Side-chain swaps in an antibody Fv designed against SdhE

The target was FAD assembly factor SdhE from the Terrabacteria group: MVEVKFSLSRSEALVLFDWLSRFNETGDPAFADQAEERVLWDIEAFLERQLPEPFDPDYERLLATAREAVRDSTA

The starting Fv, numbered sequentially along each chain, was: VH: QVQLQESGPGLVKPSQTLSLTCTVSGYSKSKWTRDNWIRQHPGKGLEWIGYITSSGRINYNPSLKSRVTISRDTSKNQFSLKLSSVTAADTAVYYCARTQYSQVYWGQGTLVTVSS VL: DVVMTQSPLSLPVTLGQPASISCRSSQSLDPSVVISAFEWFQQRPGQSPRLLIYGIDKRASGVPDRFSGSGSGTDFTLKISRVEAEDVGVYYCYQADPKGSTFGQGTKLEIK

Backbone model:
């Protein structure tokens, strides 16, 4: 199994934790601080460097397959 | 085929803002892009200025970050560079470039001279 | 910042002979980040740069197989197995870090 890995500093991890907690509680993706936007941008950049699928013309199908593999089975 | 073309003034006075636009034409099946500004001083190597992605993510060269703004206009298929408070040291050929995985498309480059 | 240091900066080569250009990064580049982490560009005299190698060792479309890339960690190499006249120009290594990108200083390849 190929793993996707990246590292966050302790500060970045704390900022991300707080955003995730609020998102999971309310479903609201809004940022409370630009630091949250910066951390999410950096995570996206790490994913961009490790994933060929965003560049694939068949991205929508690849994404659908990935969602099926990850989704909870009772949903 | 994707094609890029820089446009903007070739002469800018010191302390003013350098403003360039890159117009992208042609078709690409892939939606994900990273759009860069890069410059090359006379007789020197390449210097990365910054990028903006198709998602709107922005990063700048730390040495230029305080003076640089990159933006895009998706309706016109354009992205732009503004570099404030220019000096003669900002005289260079400016390139726009689009990265799409195994391909990088470059504009022809445009010379911008900073002079009184 | 990641600093990319090229060696040599000037490379005179006899036609038909091999050439090798080294690039060292100030920080280790993870091999698992292959897709956009490390690239080589060629700039012929009077022209815009063009992509030669992406993902450390993959040739871009239209690049002759006499060009090859290799490396890992902090040390990367571009090789030309047999230099041709059309290979004259400046070669740049390039890294894409999540917080910004960096070019090496360039290596000028000339036919002696």
């Amino acid at each position: 199994m190929v793993e996707v890995k990246f590292s966050l500093s302790r500060s970045e991890a704390l900022v991300l934790f707080d955003w995730l907690s609020r998102f999971n509680e309310t479903g609201d993706p809004a940022f409370a601080d630009q630091a949250e936007e910066r951390v999410l941008w950096d995570i996206e950049a790490f994913l961009e460097r490790q994933l060929p699928e965003p560049f694939d013309p068949d991205y929508e199908r690849l994404l659908a397959t990935a969602r099926e593999a990850v989704r909870d089975s009772t949903a | 085929q994707v094609q890029l073309q820089e446009s903007g003034p070739g002469l800018v006075k010191p302390s003013q803002t350098l403003s360039l636009t890159c117009t992208v034409s042609g078709y690409s099946k892939s939606k994900w892009t990273r759009d860069n500004w890069i410059r090359q001083h006379p007789g020197k190597g390449l210097e990365w200025i910054g990028y903006i992605t198709s998602s709107g993510r922005i990063n700048y060269n730390p040495s230029l970050k305080s003076r640089v703004t990159i933006s895009r206009d998706t309706s016109k298929n354009q992205f732009s560079l503004k570099l404030s408070s220019v000096t003669a040291a900002d005289t260079a050929v400016y390139y726009c470039a689009r990265t799409q995985y195994s391909q990088v498309y470059w504009g022809q480059g445009t010379l911008v001279t900073v002079s009184s | 910042d990641v600093v990319m240091t090229q060696s040599p900066l000037s490379l005179p080569v006899t036609l038909g002979q091999p050439a090798s250009i080294s690039c060292r990064s100030s920080q280790s580049l993870d091999p698992s980040v292959v897709i956009s982490a490390f690239e080589w560009f060629q700039q012929r005299p009077g022209q815009s740069p063009r992509l030669l190698i992406y993902g450390i060792d993959k040739r871009a479309s239209g690049v002759p197989d006499r060009f090859s890339g290799s490396g890992s960690g902090t040390d990367f190499t571009l090789k030309i197995s047999r230099v041709e006249a059309e290979d004259v120009g400046v070669y740049y290594c390039y890294q894409a870090d999540p917080k910004g990108s960096t070019f090496g200083q360039g290596t000028k390849l000339e036919i002696k």

All structures and outcomes here were computed, and none was confirmed by experiment.

Trial 1. The swaps were heavy R57Y, I58W and Y101W. Heavy R57 had salt-bridged target E44 and E48, heavy I58 had bonded through its backbone to target R38, and heavy Y101 had rested on target F55. The predicted consequence was weakened binding. The pose shifted, and although the new tyrosine hydrogen-bonded to target D42, both bridges and the backbone bond vanished. Extra aromatic contact apparently could not replace them.

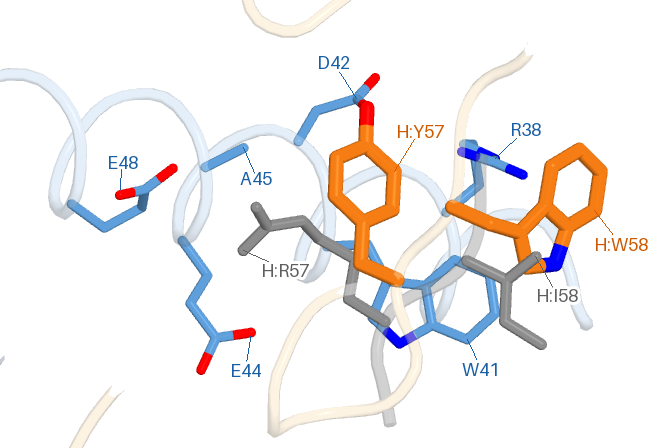
Heavy R57Y and I58W near target R38, W41, D42, E44 and E48, with old side chains gray, new ones orange and target residues blue. These views use one predicted model apiece and draw its polar contacts as dashes; some don't hold up in repeat predictions, and the text doesn't count them.

Trial 2. Heavy S30T, Y51F and R57K changed a serine bonded to the target F55 backbone, a tyrosine grazing target A45, and the bridging arginine. In the model, this appeared to compromise binding severely. No reliable pose emerged, so the cause was unclear, but keeping the positive charge was not enough in this combination.

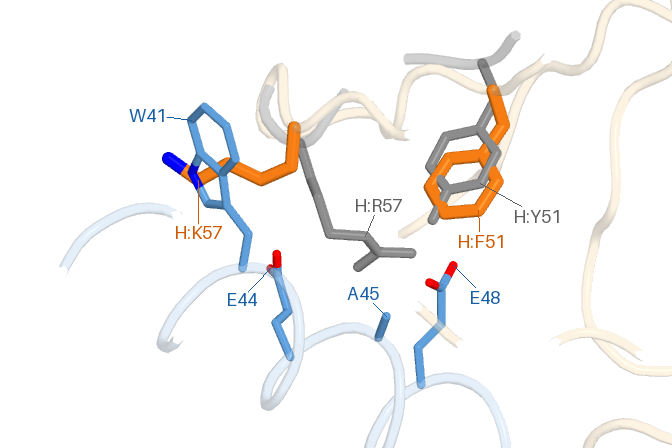
Heavy R57K and Y51F near target W41, E44, A45 and E48.

Trial 3. Heavy R34N, I58M and N59I replaced an arginine paired with target E48 and two residues hydrogen-bonded to target R38. The substitutions sharply reduced predicted affinity. The Fv could not be placed with confidence, perhaps because it had given up polar anchors at both spots.

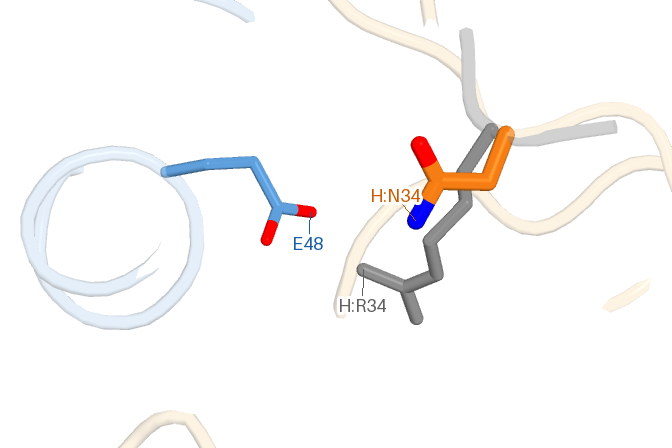
Heavy R34N near target E48.

Trial 4. Heavy S30T and W32R came with light I35E. Heavy S30 had bonded to the target F55 backbone, heavy W32 had covered target E44, E48, P54 and F55, and light I35 had touched target L51 and P52. For this variant, predicted binding strength grew, making it the current lead. Heavy R32 hydrogen-bonded to target Y59 and the P54 backbone, while light K99 settled against target D42 and F46. Heavy T30 and light E35 made little contact, so the arginine was a plausible contributor, though it was never tested alone.

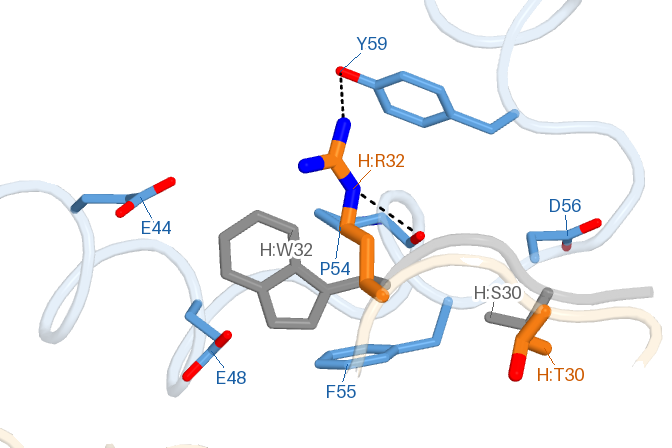
Heavy W32R and S30T near target E48, P54, F55 and Y59.

Trial 5. Heavy R32F and I58T were combined with light V34G. The arginine had bonded to target P54 and Y59, the isoleucine had met target R38 and W41, and the valine had leaned on target Q50. The modelled consequence was much weaker binding. Heavy F32 still touched target P54 and Y59 but without hydrogen bonds, and the two smaller residues hardly reached their partners. Any of these losses could have mattered.

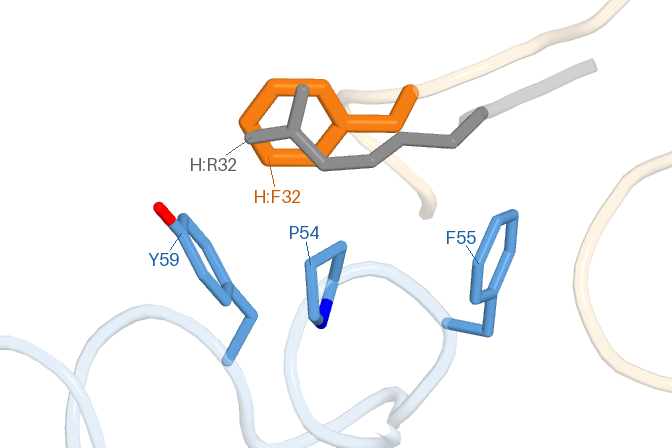
Heavy R32F near target P54, F55 and Y59.

Trial 6. Heavy R32T and Y101G were combined with light S36N. The arginine had contacted target P54, F55 and Y59, the tyrosine had touched target F55, and the serine had no steady partner. The swaps appeared to boost computed binding, and all three were carried into the current lead. Heavy T32 nestled against target E48, P54 and F55, and both it and heavy K31 made backbone-to-backbone hydrogen bonds with target P54. That pairing may have outweighed the packing lost at heavy G101. Light N36 stayed off the target.

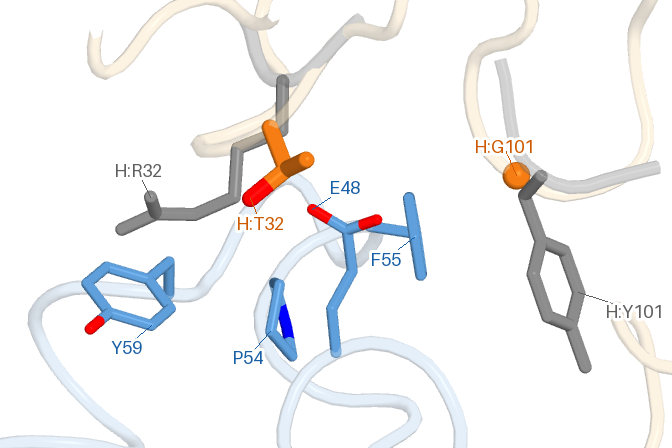
Heavy R32T and Y101G near target E48, P54, F55 and Y59.

Trial 7. The swaps were heavy S55R and R57L with light S32R. Heavy S55 had hydrogen-bonded to target E44, heavy R57 had bridged target E44 and E48, and light S32 had brushed target Q50. The substitutions greatly reduced predicted affinity. The Fv docked differently, with heavy R55 pairing with target E37 and light R32 reaching target S7. Leucine cannot form salt bridges, which probably helped release the earlier pose.

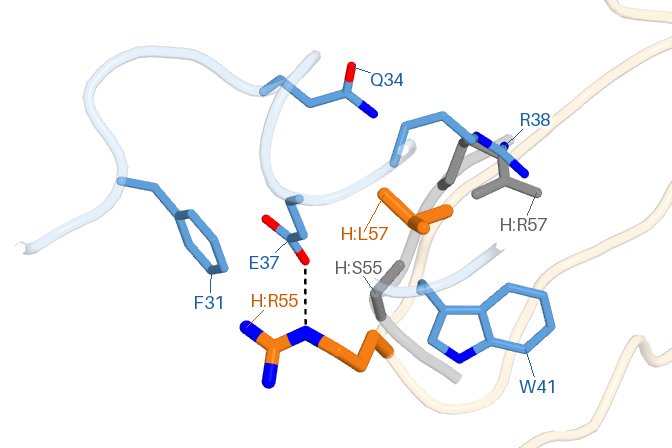
Overlay of heavy R57L and S55R near target Q34, E37, R38 and W41.

Trial 8. Heavy K31F and G56M came with light S32L. The lysine had lain against target P54 and Y59, while the glycine and serine had only skimmed target W41 and Q50, respectively. Expected binding strength shrank markedly. Heavy F31 held no steady contact, heavy T32 also lost its bond to target P54, and the other swaps added no packing. A disturbed CDR-H1 backbone was a likely explanation.

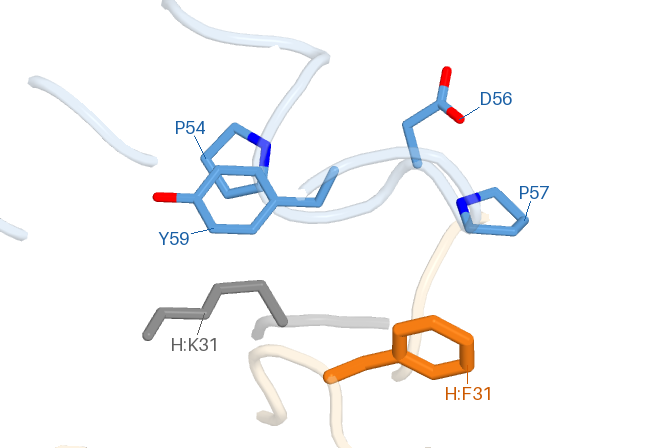
Heavy K31F near target P54, P57 and Y59.

Trial 9. Heavy K31Y and T32N changed both residues paired with the target P54 backbone, and light A96D changed an alanine just touching target R49. The predicted consequence was weakened binding. Heavy N32 still bonded to that backbone, but heavy Y31 lost contact and light D96 sat near target E48. A looser loop and repulsion between the acids could both have contributed.

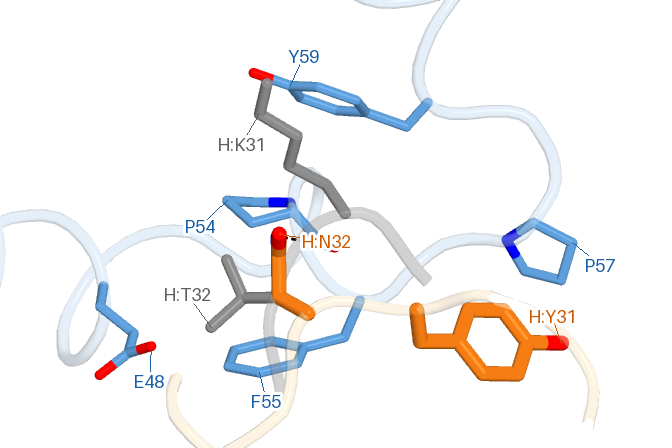
Heavy T32N and K31Y near target E48, P54, F55 and Y59.

Trial 10. The swaps were heavy T32F and I58T with light K99R. The threonine had bonded to target P54, the isoleucine had rested on target W41, and the lysine had salt-bridged target E12 and D42. In the prediction, they appeared to compromise binding badly. Heavy F32 kept its packing without the backbone bond, heavy T58 let go of target W41, and light R99 formed neither bridge despite its charge. The losses probably added up.

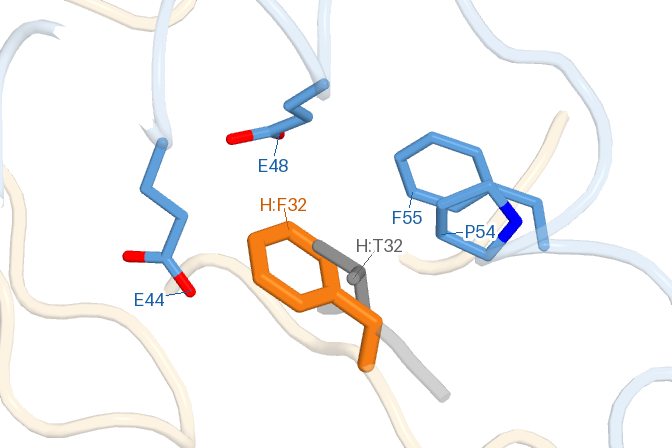
Heavy T32F near target E44, E48, P54 and F55.

Trial 11. Heavy T30I, K31Y and I58H replaced a threonine on target F55, a lysine on target P54 and Y59, and an isoleucine on target R38 and W41. The substitutions reduced modelled affinity. Heavy I30 additionally reached target P57, and heavy H58 preserved the old contacts. Heavy Y31 kept only target Y59, making its lost backbone bond the most visible suspect.

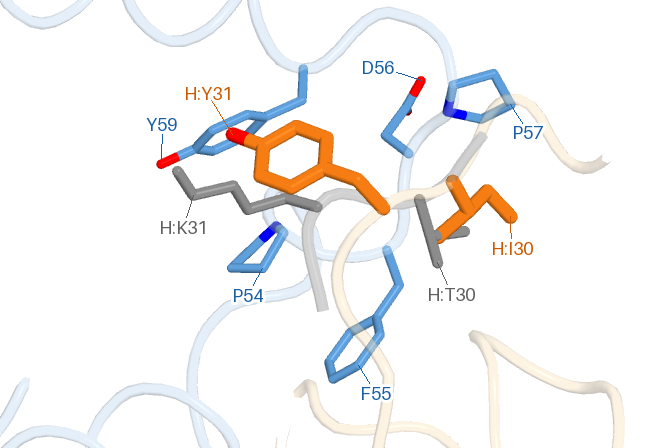
Heavy T30I and K31Y near target P54, F55, P57 and Y59.

Trial 12. Heavy T32F and I58T, at residues contacting target P54 and W41 respectively, were tried with light E35L, at a glutamate lacking a steady partner. Predicted binding strength shrank. Light L35 found no partner either, while heavy K31 and F32 both lacked bonds to target P54 and heavy T58 came off target W41. This again suggested that the heavy-chain contacts mattered.

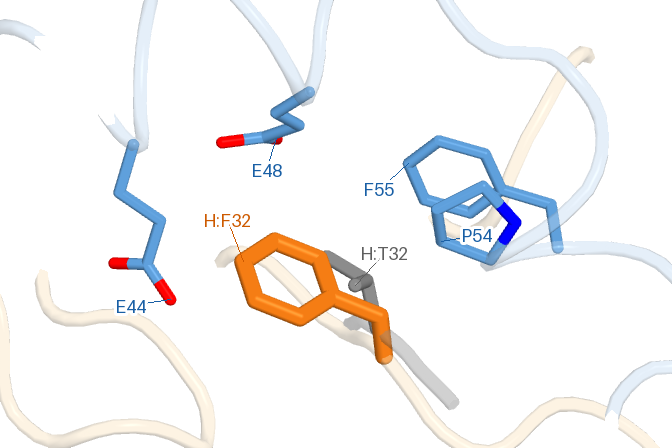
Heavy T32F beside target E44, E48, P54 and F55.

Trial 13. Heavy S55G and R57Y replaced two partners of target E44, and light V33F replaced a valine against target Q50. The computed consequence was greatly weakened binding. There was no trustworthy pose to inspect, though neither new heavy-chain residue offered a charge to complement the target's acidic helix face.

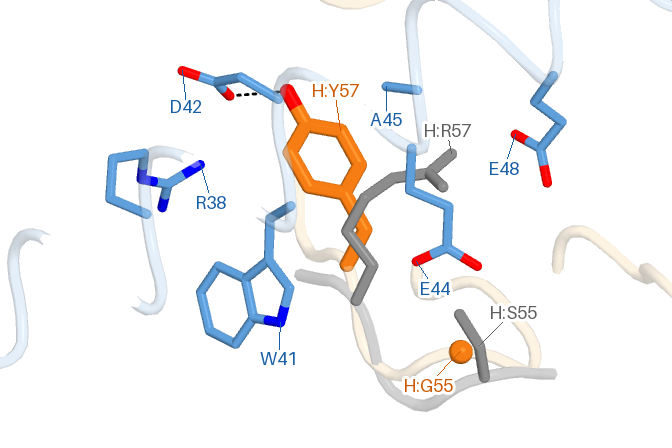
Heavy R57Y and S55G near target W41, E44, A45 and E48.

Trial 14. Heavy R57M and I58M came with light S32G. The arginine had bridged target E44 and E48, the isoleucine had held target R38 and W41, and the serine had grazed target Q50. The swaps appeared to compromise predicted binding heavily. In a different pose, heavy M57 lay against target E37, R38 and W41, and heavy M58 made only faint contact. A long but neutral side chain seemed a poor substitute for arginine.

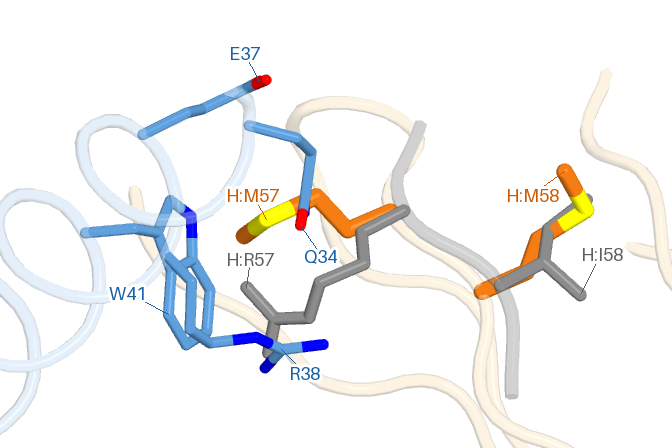
Overlay of heavy R57M and I58M near target Q34, E37, R38 and W41.

Trial 15. Heavy T32F and I58T were joined by light S32F, changing residues that had met target P54, W41 and, faintly, Q50. The substitutions reduced expected affinity. Light F32 remained marginal and heavy T30 gained target P57, but heavy F32 lacked the backbone bond and heavy T58 the packing. Since these two swaps always came together, their effects could not be separated.

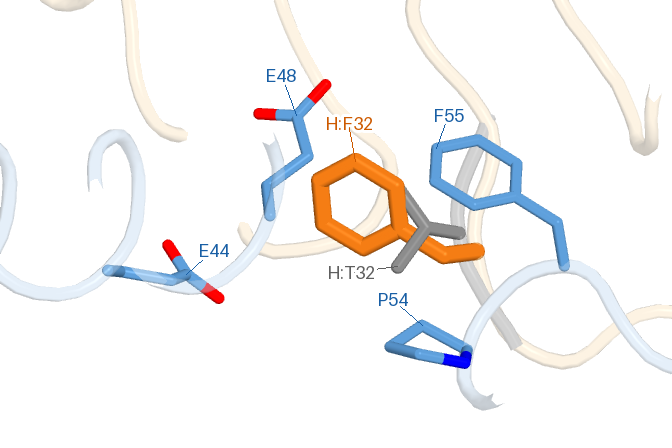
Heavy T32F with target E44, E48, P54 and F55.

Trial 16. Heavy R57D and I58G changed the bridging arginine and its neighbor on target W41, while light P98F changed a proline seated against target A45, F46 and R49. Modelled binding strength shrank drastically. No dependable pose was found, though an aspartate facing target E44 and E48 would be expected to repel them.

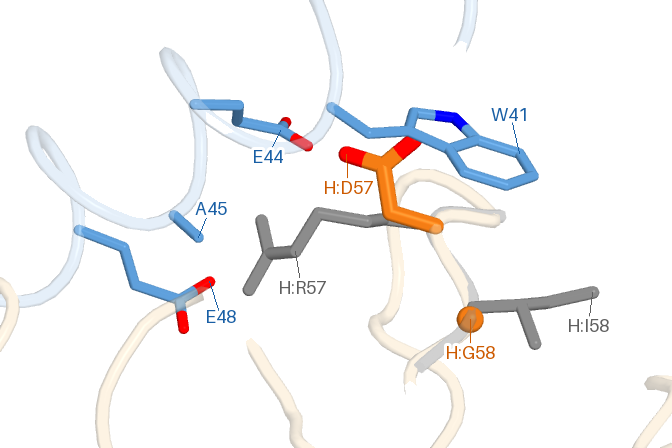
Overlay of heavy R57D and I58G near target W41, E44, A45 and E48.

Trial 17. The swaps were heavy K29A and S55N with light N36S. The lysine had brushed target P57, the serine had hydrogen-bonded to target E44, and the asparagine had no stable contact. The predicted consequence was much weaker binding. The pose shifted, heavy N55 lay on target W41 instead, and heavy T32 lost its bond to target P54. The small serine may have helped keep the interface aligned.

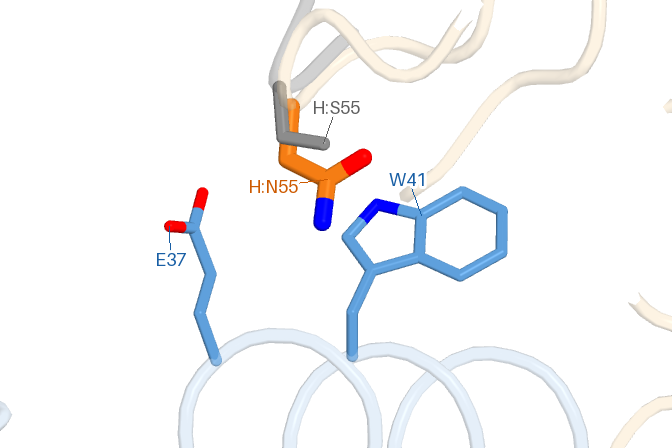
Overlay of heavy S55N near target E37 and W41.

Trial 18. Heavy K31R came with light L29G and N36Q. Only the lysine had steadily touched the target, at P54 and Y59. In the model, the swaps appeared to compromise binding severely. With no convincing pose, contacts could not explain the result.

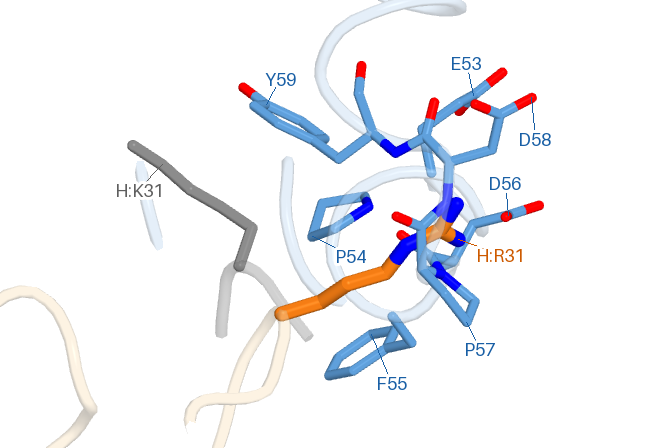
Overlay of heavy K31R near target P54, F55, P57 and Y59.

The best design was that of trial 6, which had a moderately confident predicted interface and differed from the start by heavy S30T, W32T and Y101G and light I35E and S36N: VH: QVQLQESGPGLVKPSQTLSLTCTVSGYSKTKTTRDNWIRQHPGKGLEWIGYITSSGRINYNPSLKSRVTISRDTSKNQFSLKLSSVTAADTAVYYCARTQGSQVYWGQGTLVTVSS VL: DVVMTQSPLSLPVTLGQPASISCRSSQSLDPSVVENAFEWFQQRPGQSPRLLIYGIDKRASGVPDRFSGSGSGTDFTLKISRVEAEDVGVYYCYQADPKGSTFGQGTKLEIK

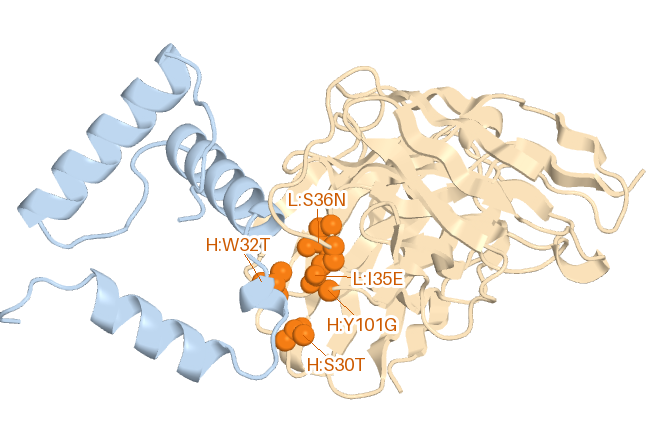
The final complex, with the target pale blue, the binder pale orange and side chains that differ from the start as orange spheres.

The predictions favored positive charges facing the target's acids: heavy R57 against target E44 and E48, heavy R34 against target E48, and light K99 against target E12 and D42. Around these, they favored a small hydroxyl at heavy S55 for target E44, hydrophobic packing from heavy I58 on target W41, and hydrogen bonds to target R38 from heavy N59 and the heavy I58 backbone. In CDR-H1, they favored heavy K31 and T32 pairing with the target P54 backbone, with heavy T30 on target F55. Compact nonpolar residues completed the site, light P98 on target A45, F46 and R49 and light V33 on target Q50.

The predictions disfavored every combination that replaced heavy R57, S55 or I58, or that introduced an aromatic at heavy 31 or 32. Even exchanges between lysine and arginine appeared only in losing variants. Because the swaps came in groups, these preferences were patterns across trials, and no single swap's effect was isolated.